The target is bacterial ribosome-binding factor A.

Target sequence: MSEPSSVILNKRIKFALLKPVTKEEFIEKIVEFINGIANFLSDNGCEKIGHINFIATTDGEDYLQINITECDESPKVKDLLRKKFSKINAILNVIEFGVKKEYIDNKINEEIENIKAYFNLDNKT

Starting binder: MKFRKLTKREERLKEEVKKVLREMPKVFSKKVTKEALESLLKAVKDKKPVYLAVAVKEVLKELD

In silico complex, binder last:
Amino acid sequence: MSEPSSVILNKRIKFALLKPVTKEEFIEKIVEFINGIANFLSDNGCEKIGHINFIATTDGEDYLQINITECDESPKVKDLLRKKFSKINAILNVIEFGVKKEYIDNKINEEIENIKAYFNLDNKT
Amino acid sequence: MKFRKLTKREERLKEEVKKVLREMPKVFSKKVTKEALESLLKAVKDKKPVYLAVAVKEVLKELD
């Protein structure tokens, strides 16, 4: 009855970029994205993240993995991506306690749309 | 490590997590999937909830 609800979310994300990006540029934006999710959870009453896991690949053999296991923890990044790419597929997993599923789902969807817009805007200069 | 027996509710949550994790080999190679899940298990096995660690371990076993 009084136990905190747990939320389990999985998002499949496909990034199709107008021009190739370096992995450094991509990782920087993804870390901002992951921190934004963690900060949202912390701001909305989450005292314990079960896990935030982001994993991405260009061809199924390279990968980027980013993990946060605590709200205040810096993301742990494992970068085995190729140097430059214009397509990358990702899975985001979020398991958390204390934030209602609708709220975190809406936040995640909003942030996914923001990062897709960033990479797909005509502002290339 | 050994995990305590899960409650009936935790068993259901575990199965939901496993469904999510089984999406990984549809995008990544078996090798990358195993490496990512091993990293995830290491990150969560001491931190709760128990059903998450059990789910990761079970999906890893399914890949063998």

Every structure and effect here comes from modelling complexes and comparing their interfaces, not from measurement.

What happens if we mutate the binder's phenylalanine 28 to methionine? The mutation is predicted to be tolerated, and the starting binder remains the parent, our best design so far. From the loop after helix 1, Phe28 rests on target Ile55, Ala56, Thr57 and Ile91. Methionine keeps Ile55 and Thr57, so a flexible hydrophobic chain apparently covers enough of this patch.

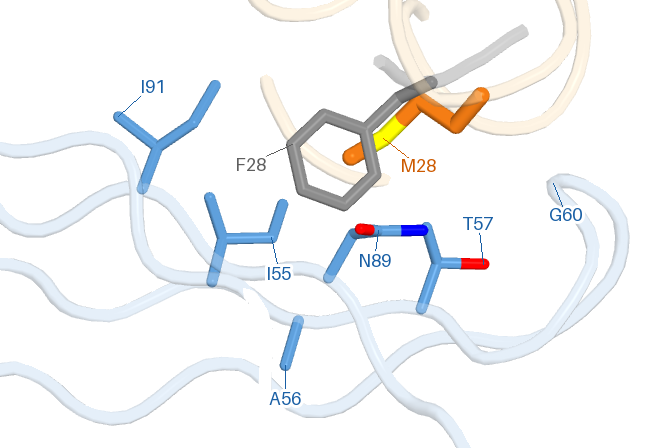
Phenylalanine 28 (gray) to methionine (orange), with target residues including Ile55, Thr57 and Ile91 in blue. Here and below, any dashes link polar atoms that lie close in one sampled model; the discussion ignores those that don't recur across predictions.

What about phenylalanine 28 to tyrosine, with proline 49 to phenylalanine? Predicted affinity falls. The parent's Pro49, in the loop before helix 3, lies against target Phe97, but this design cannot be placed reliably. Burying a hydroxyl at 28 could be costly, as could losing proline's rigidity.

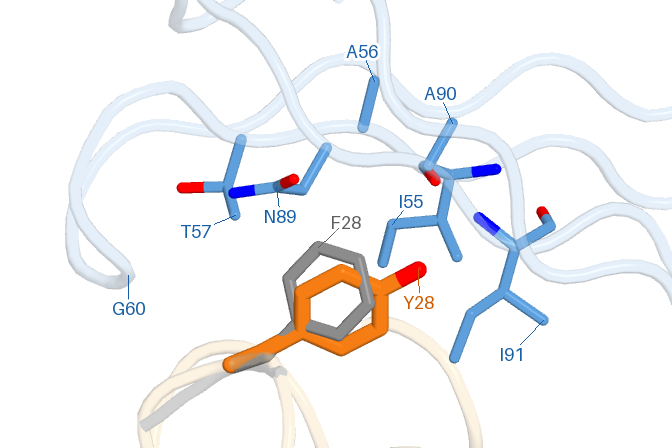
Phenylalanine 28 to tyrosine, overlaid on the parent's pose near target Ile55, Thr57 and Ile91.

How does the binder take valine 32 to phenylalanine and lysine 47 to glycine? The predicted effect is strongly negative. Val32 in helix 2 fits against target Glu61 and Tyr63, while the binder's loop residue Lys47 grazes target Lys48 and Thr69. With no dependable structure, we can only suspect crowding by the ring or a loop loosened by glycine.

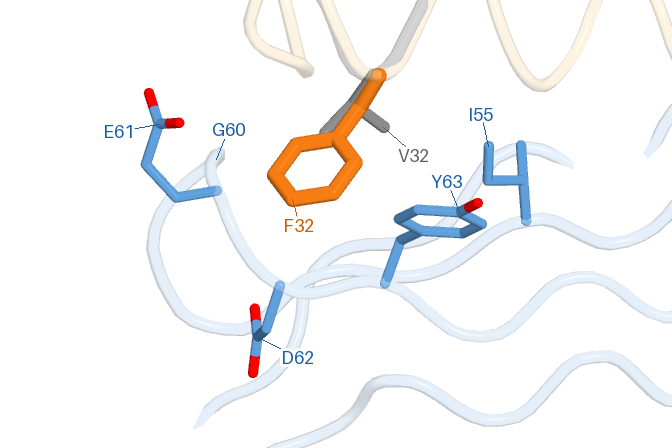
Valine 32 to phenylalanine, overlaid on the parent's pose near target Glu61 and Tyr63.

What follows from valine 44 to glutamine and lysine 47 to glutamine? Predicted affinity holds steady, and we keep the parent. Position 44 in helix 2 gives up its packing on target His51, and Gln47 brushes the target much as lysine does. Neither original side chain seems essential here.

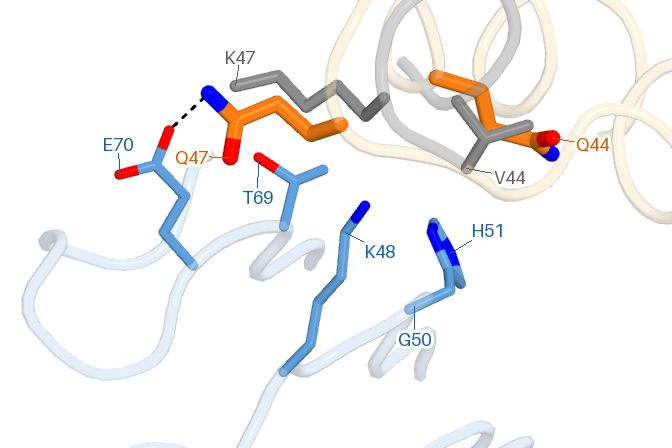
Valine 44 to glutamine and lysine 47 to glutamine, near target His51 and Thr69.

And valine 27 to glutamate, with alanine 36 to threonine? This pair is predicted to be severely damaging. In the parent, Val27 of helix 1 touches target Ile91, and the backbone of Ala36 in helix 2 hydrogen-bonds to target Gln65. The new arrangement is uncertain: a charge may suit isoleucine poorly, or branched threonine may lack room.

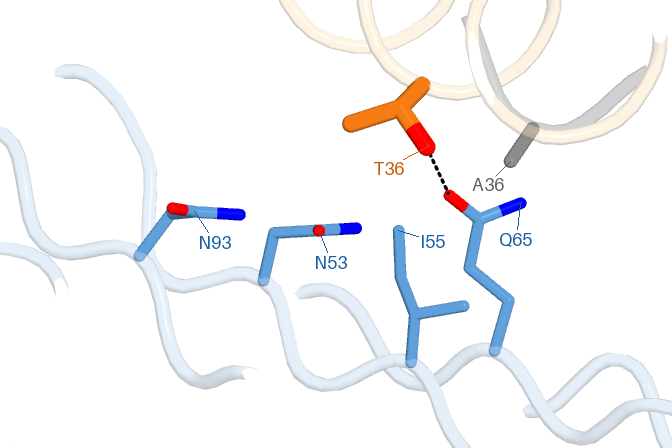
Alanine 36 to threonine, near target Asn53, Ile55 and Gln65.

Which way do methionine 24 to lysine and lysine 48 to proline take us? The predicted effect is negative. The binder's Met24, in helix 1, covers target Ile55, while its loop residue Lys48 skims target Gly50. A charge on that hydrophobic surface is a plausible cause, but the design has no trustworthy pose, and two things change at once.

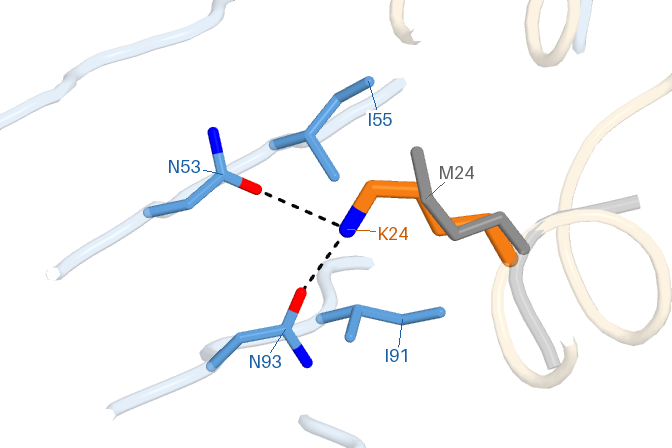
Methionine 24 to lysine, near target Asn53, Ile55 and Ile91.

What would you expect from valine 32 to asparagine and valine 44 to threonine? Predicted affinity drops. Both helix 2 positions become more polar, and the binder's placement is unclear. Since position 44 accepts glutamine, suspicion falls on Asn32, which may pack less well than valine against target Glu61 and Tyr63.

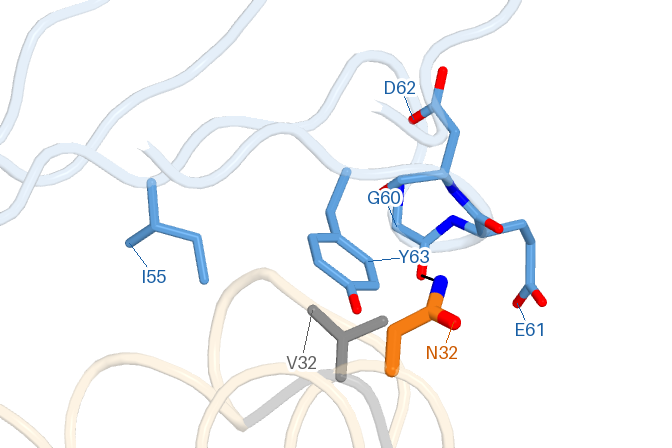
Valine 32 to asparagine, near target Glu61 and Tyr63.

How about valine 27 to lysine, with tyrosine 51 to arginine? Predicted affinity falls steeply, and no reliable complex emerges. The parent's Tyr51, in helix 3, only grazes target Ser6 and Phe97. Designs with either charge at 27 now fare badly, suggesting that target Ile91 prefers an uncharged neighbor, though each carries a second mutation.

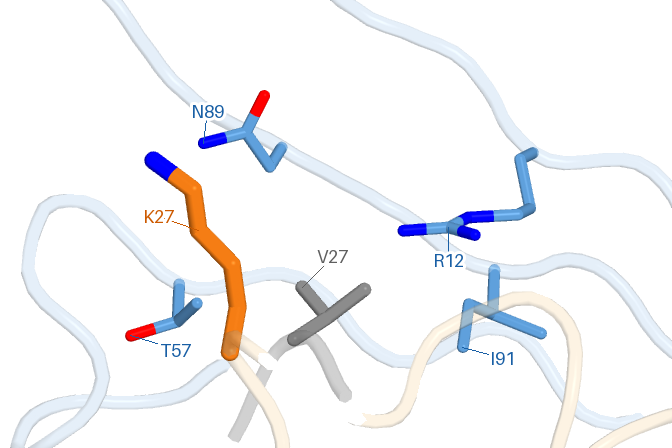
Valine 27 to lysine, overlaid on the parent's pose near target Arg12 and Ile91.

What do lysine 26 to glutamine and serine 29 to aspartate do? Together they are predicted to be damaging. Lys26 in helix 1 hardly reaches target Arg12, but the binder's Ser29 ties its loop to the backbone of target Gly60 through hydrogen bonds. Aspartate might disturb these or repel target Glu61, although the model is too uncertain to show either.

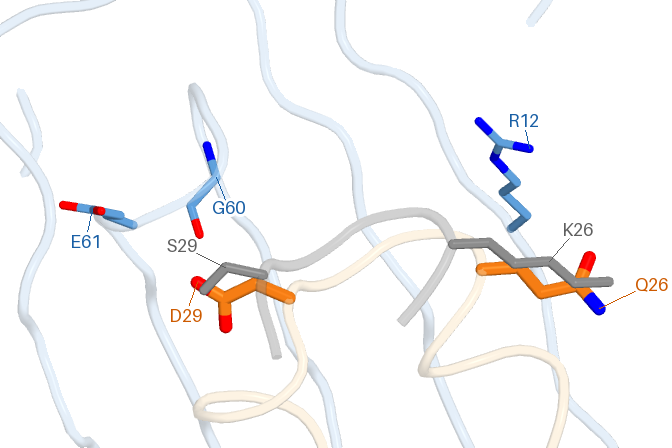
Lysine 26 to glutamine and serine 29 to aspartate, near target Arg12, Gly60 and Glu61.

What if we combine methionine 24 to valine with valine 27 to tyrosine? The predicted effect is neutral, so neither is kept. Binder position 24 trades target Ile55 for Ile91, while Tyr27 leaves Ile91 to lie against target Arg12 and hydrogen-bond to it. The binder's Ser39 also gains a hydrogen bond to target Gln65. Gains and losses seem to cancel.

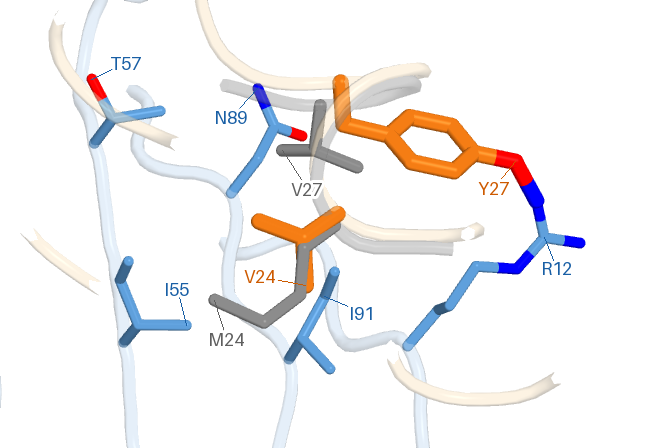
Methionine 24 to valine and valine 27 to tyrosine, near target Arg12, Ile55 and Ile91.

How does phenylalanine 28 to arginine fare? It is predicted to be highly damaging, leaving no convincing pose. Here one mutation is responsible. With methionine tolerated and the tyrosine-bearing design worse, we can infer that the patch around target Ile55 and Ile91 wants a nonpolar partner from this loop.

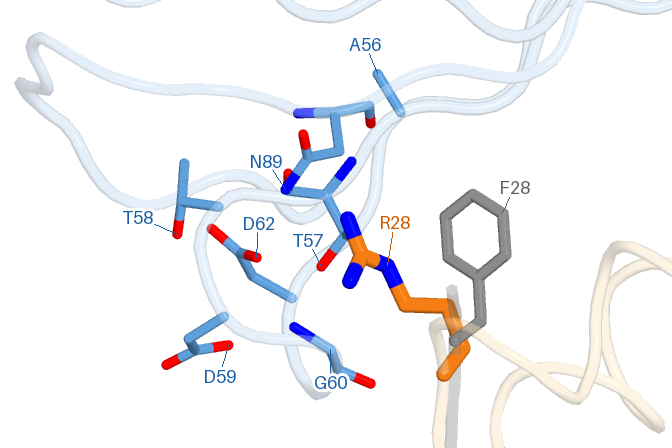
Phenylalanine 28 to arginine, overlaid on the parent's pose near target Ala56, Thr57 and Asp59.

What comes of arginine 9 to tyrosine, in helix 1? Predicted affinity is essentially unchanged, and the parent stays. A salt bridge to target Glu3 gives way to packing against target Pro4. Either the ring compensates or the bridge contributes little, as is common where water competes for the charges.

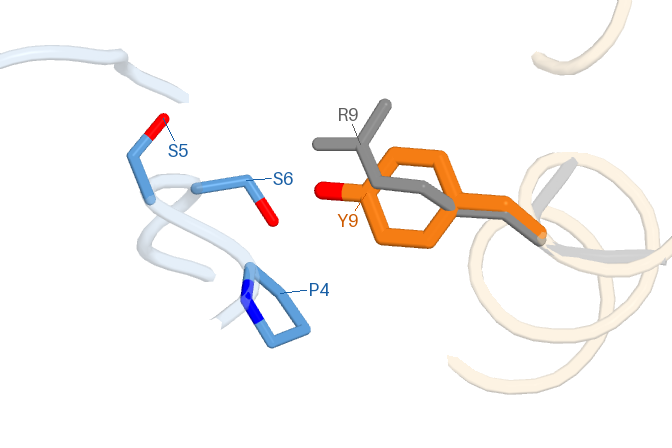
Arginine 9 to tyrosine, with the parent overlaid on the new pose near target Pro4, Ser5 and Ser6.

And valine 20 to threonine, with lysine 47 to glutamine? The pair is predicted to be tolerated, but is not carried forward. In helix 1, Thr20 keeps target Asn10 and loses Asn93. The binder's Gln47 settles against target Thr69, and its Pro49 gains target Gly50. Threonine's resemblance to valine in shape probably limits the disturbance.

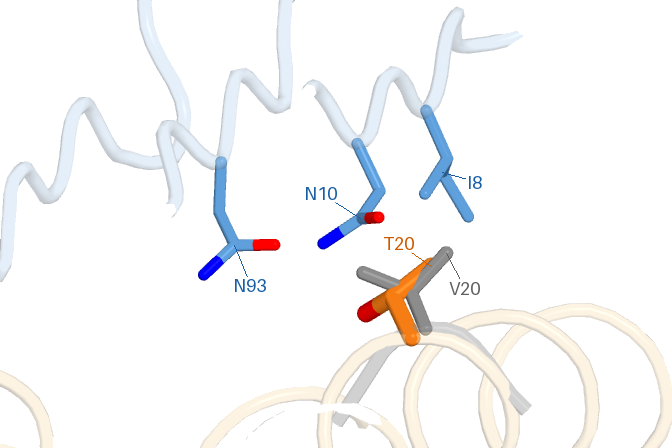
Valine 20 to threonine, near target Ile8, Asn10 and Asn93.

What would you expect from methionine 24 to tyrosine and serine 39 to glutamate? Predicted affinity rises, and this design becomes the parent. Tyr24 retains target Ile55, adds Ile91 and hydrogen-bonds to Asn53: a ring with a hydroxyl suits a hydrophobic patch with a polar rim. In helix 2, where Ser39 only brushes target Gln65, Glu39 forms a salt bridge with target Lys78. Either mutation could supply the gain.

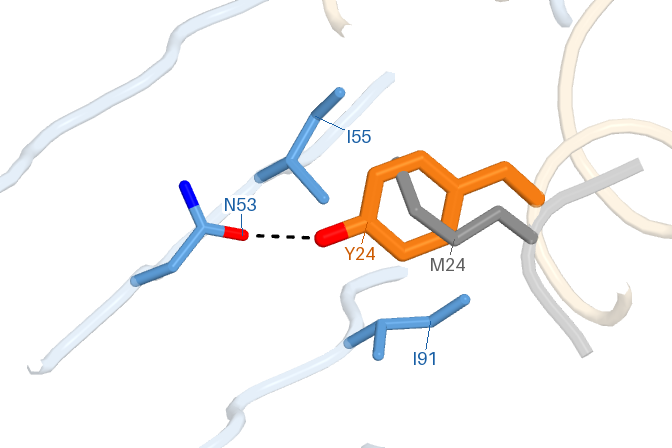
Methionine 24 to tyrosine, near target Asn53, Ile55 and Ile91.

What does lysine 48 to proline do on its own? The predicted effect is positive, and proline joins the parent. Both side chains merely skim target Lys48 and Gly50, so local contacts do not explain it, though the binder's distant Lys31 gains packing on target Glu61. Perhaps proline stiffens the loop. Its earlier pairing with Lys24 therefore probably suffers from that lysine.

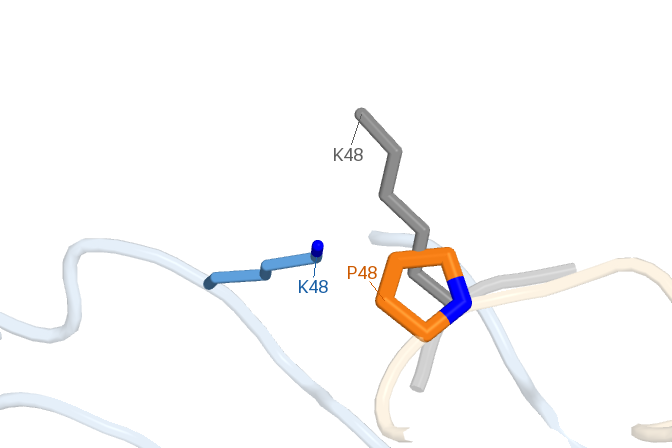
The binder's lysine 48 to proline, beside the target's own Lys48.

How does this parent take valine 32 to histidine? Predicted affinity falls sharply, and the binder's position becomes uncertain. Designs with phenylalanine, asparagine and histidine here all lose ground, suggesting that the space beside target Glu61 and Tyr63 suits something both small and nonpolar.

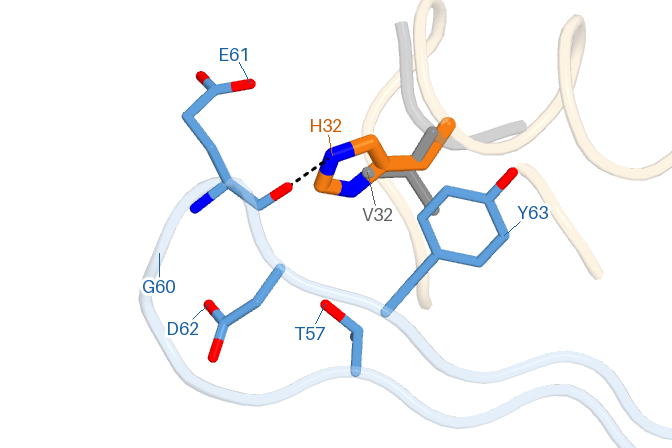
Valine 32 to histidine, near target Gly60, Glu61 and Tyr63.

What about valine 17 to alanine, with tyrosine 51 to asparagine? The pair is predicted to be damaging. In helix 1, Ala17 loses valine's packing on target Ile95 and scarcely reaches Ile8, while Asn51 loses tyrosine's hydrogen bond to target Ser6. Both replacements seem too short, though we cannot divide the cost between them.

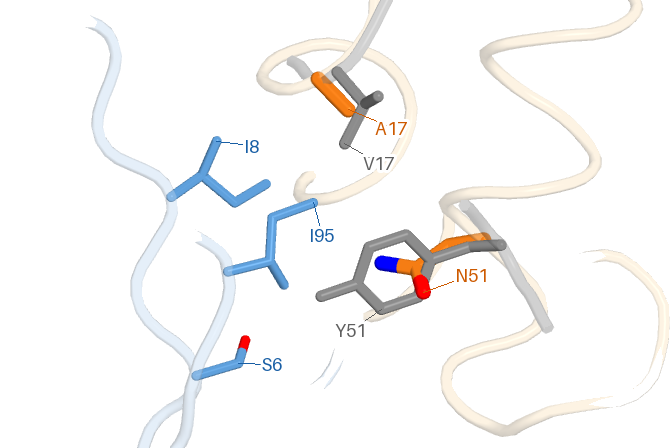
Valine 17 to alanine and tyrosine 51 to asparagine, near target Ser6, Ile8 and Ile95.

Where do alanine 43 to leucine and leucine 52 to tyrosine lead? They are predicted to be advantageous, and both enter the parent. In helix 2, Leu43 lies against target Asn67 and Lys76, where alanine makes only glancing contact. In helix 3, Tyr52 preserves packing on target His51 and Ile95 and adds a hydrogen bond to Asn93. Together these appear to outweigh the binder's Val27 losing target Asn89.

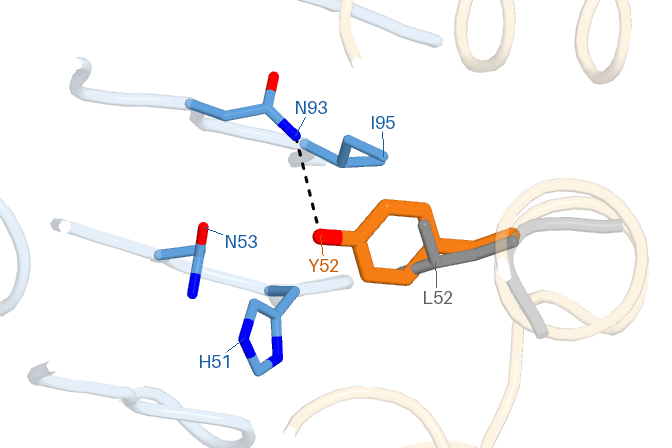
Leucine 52 to tyrosine, near target His51, Asn93 and Ile95.

What happens with glutamate 35 to tryptophan and lysine 47 to tyrosine? The predicted effect is strongly negative. Trp35 in helix 2 touches target Tyr63 without glutamate's hydrogen bond. In this parent, Lys47 hydrogen-bonds to target Thr69 and forms a salt bridge with Glu70, despite nearby target Lys76; tyrosine keeps only packing on Thr69. The binder's Phe28, Lys31 and Glu39 also lose contacts, although its Ser29 regains bonds to target Gly60. Bulk seems a poor substitute for these polar pairings.

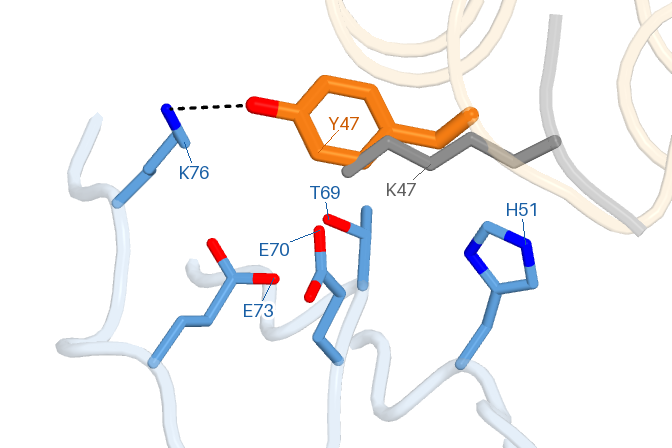
Lysine 47 to tyrosine, near target Thr69, Glu70 and Lys76.

The best design, with predicted affinity far above the start, combines methionine 24 to tyrosine, serine 39 to glutamate, alanine 43 to leucine, lysine 48 to proline and leucine 52 to tyrosine.

Its sequence: MKFRKLTKREERLKEEVKKVLREYPKVFSKKVTKEALEELLKLVKDKPPVYYAVAVKEVLKELD

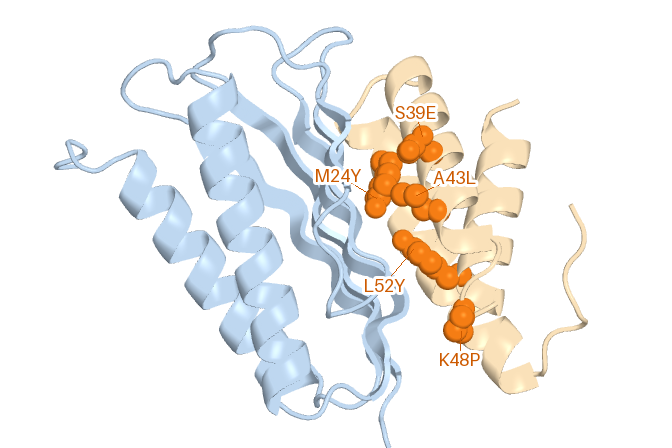
The final complex, with the target pale blue, the binder pale orange and the mutated side chains as orange spheres.

So what does this target want? The predictions favor hydrophobic cover for its strand residues Ile55, Ile91 and Ile95, with hydrogen bonds to the neighboring asparagines. On the binder, that means phenylalanine or methionine at 28 and tyrosines at 24 and 52. The tyrosines share their credit with Leu43 and with Glu39, which in the final model rests on target Gln65 without its salt bridge.

The predictions also favor compact valine at 32 and proline at 48, along with keeping Val17, Ser29, Ala36, Tyr51 and the polar contacts of Glu35 and Lys47, though the evidence for these six comes from paired mutations. They argue most directly against arginine at 28 and histidine at 32, and more tentatively against charges at 24 or 27 and aromatic rings at 35 and 47 together.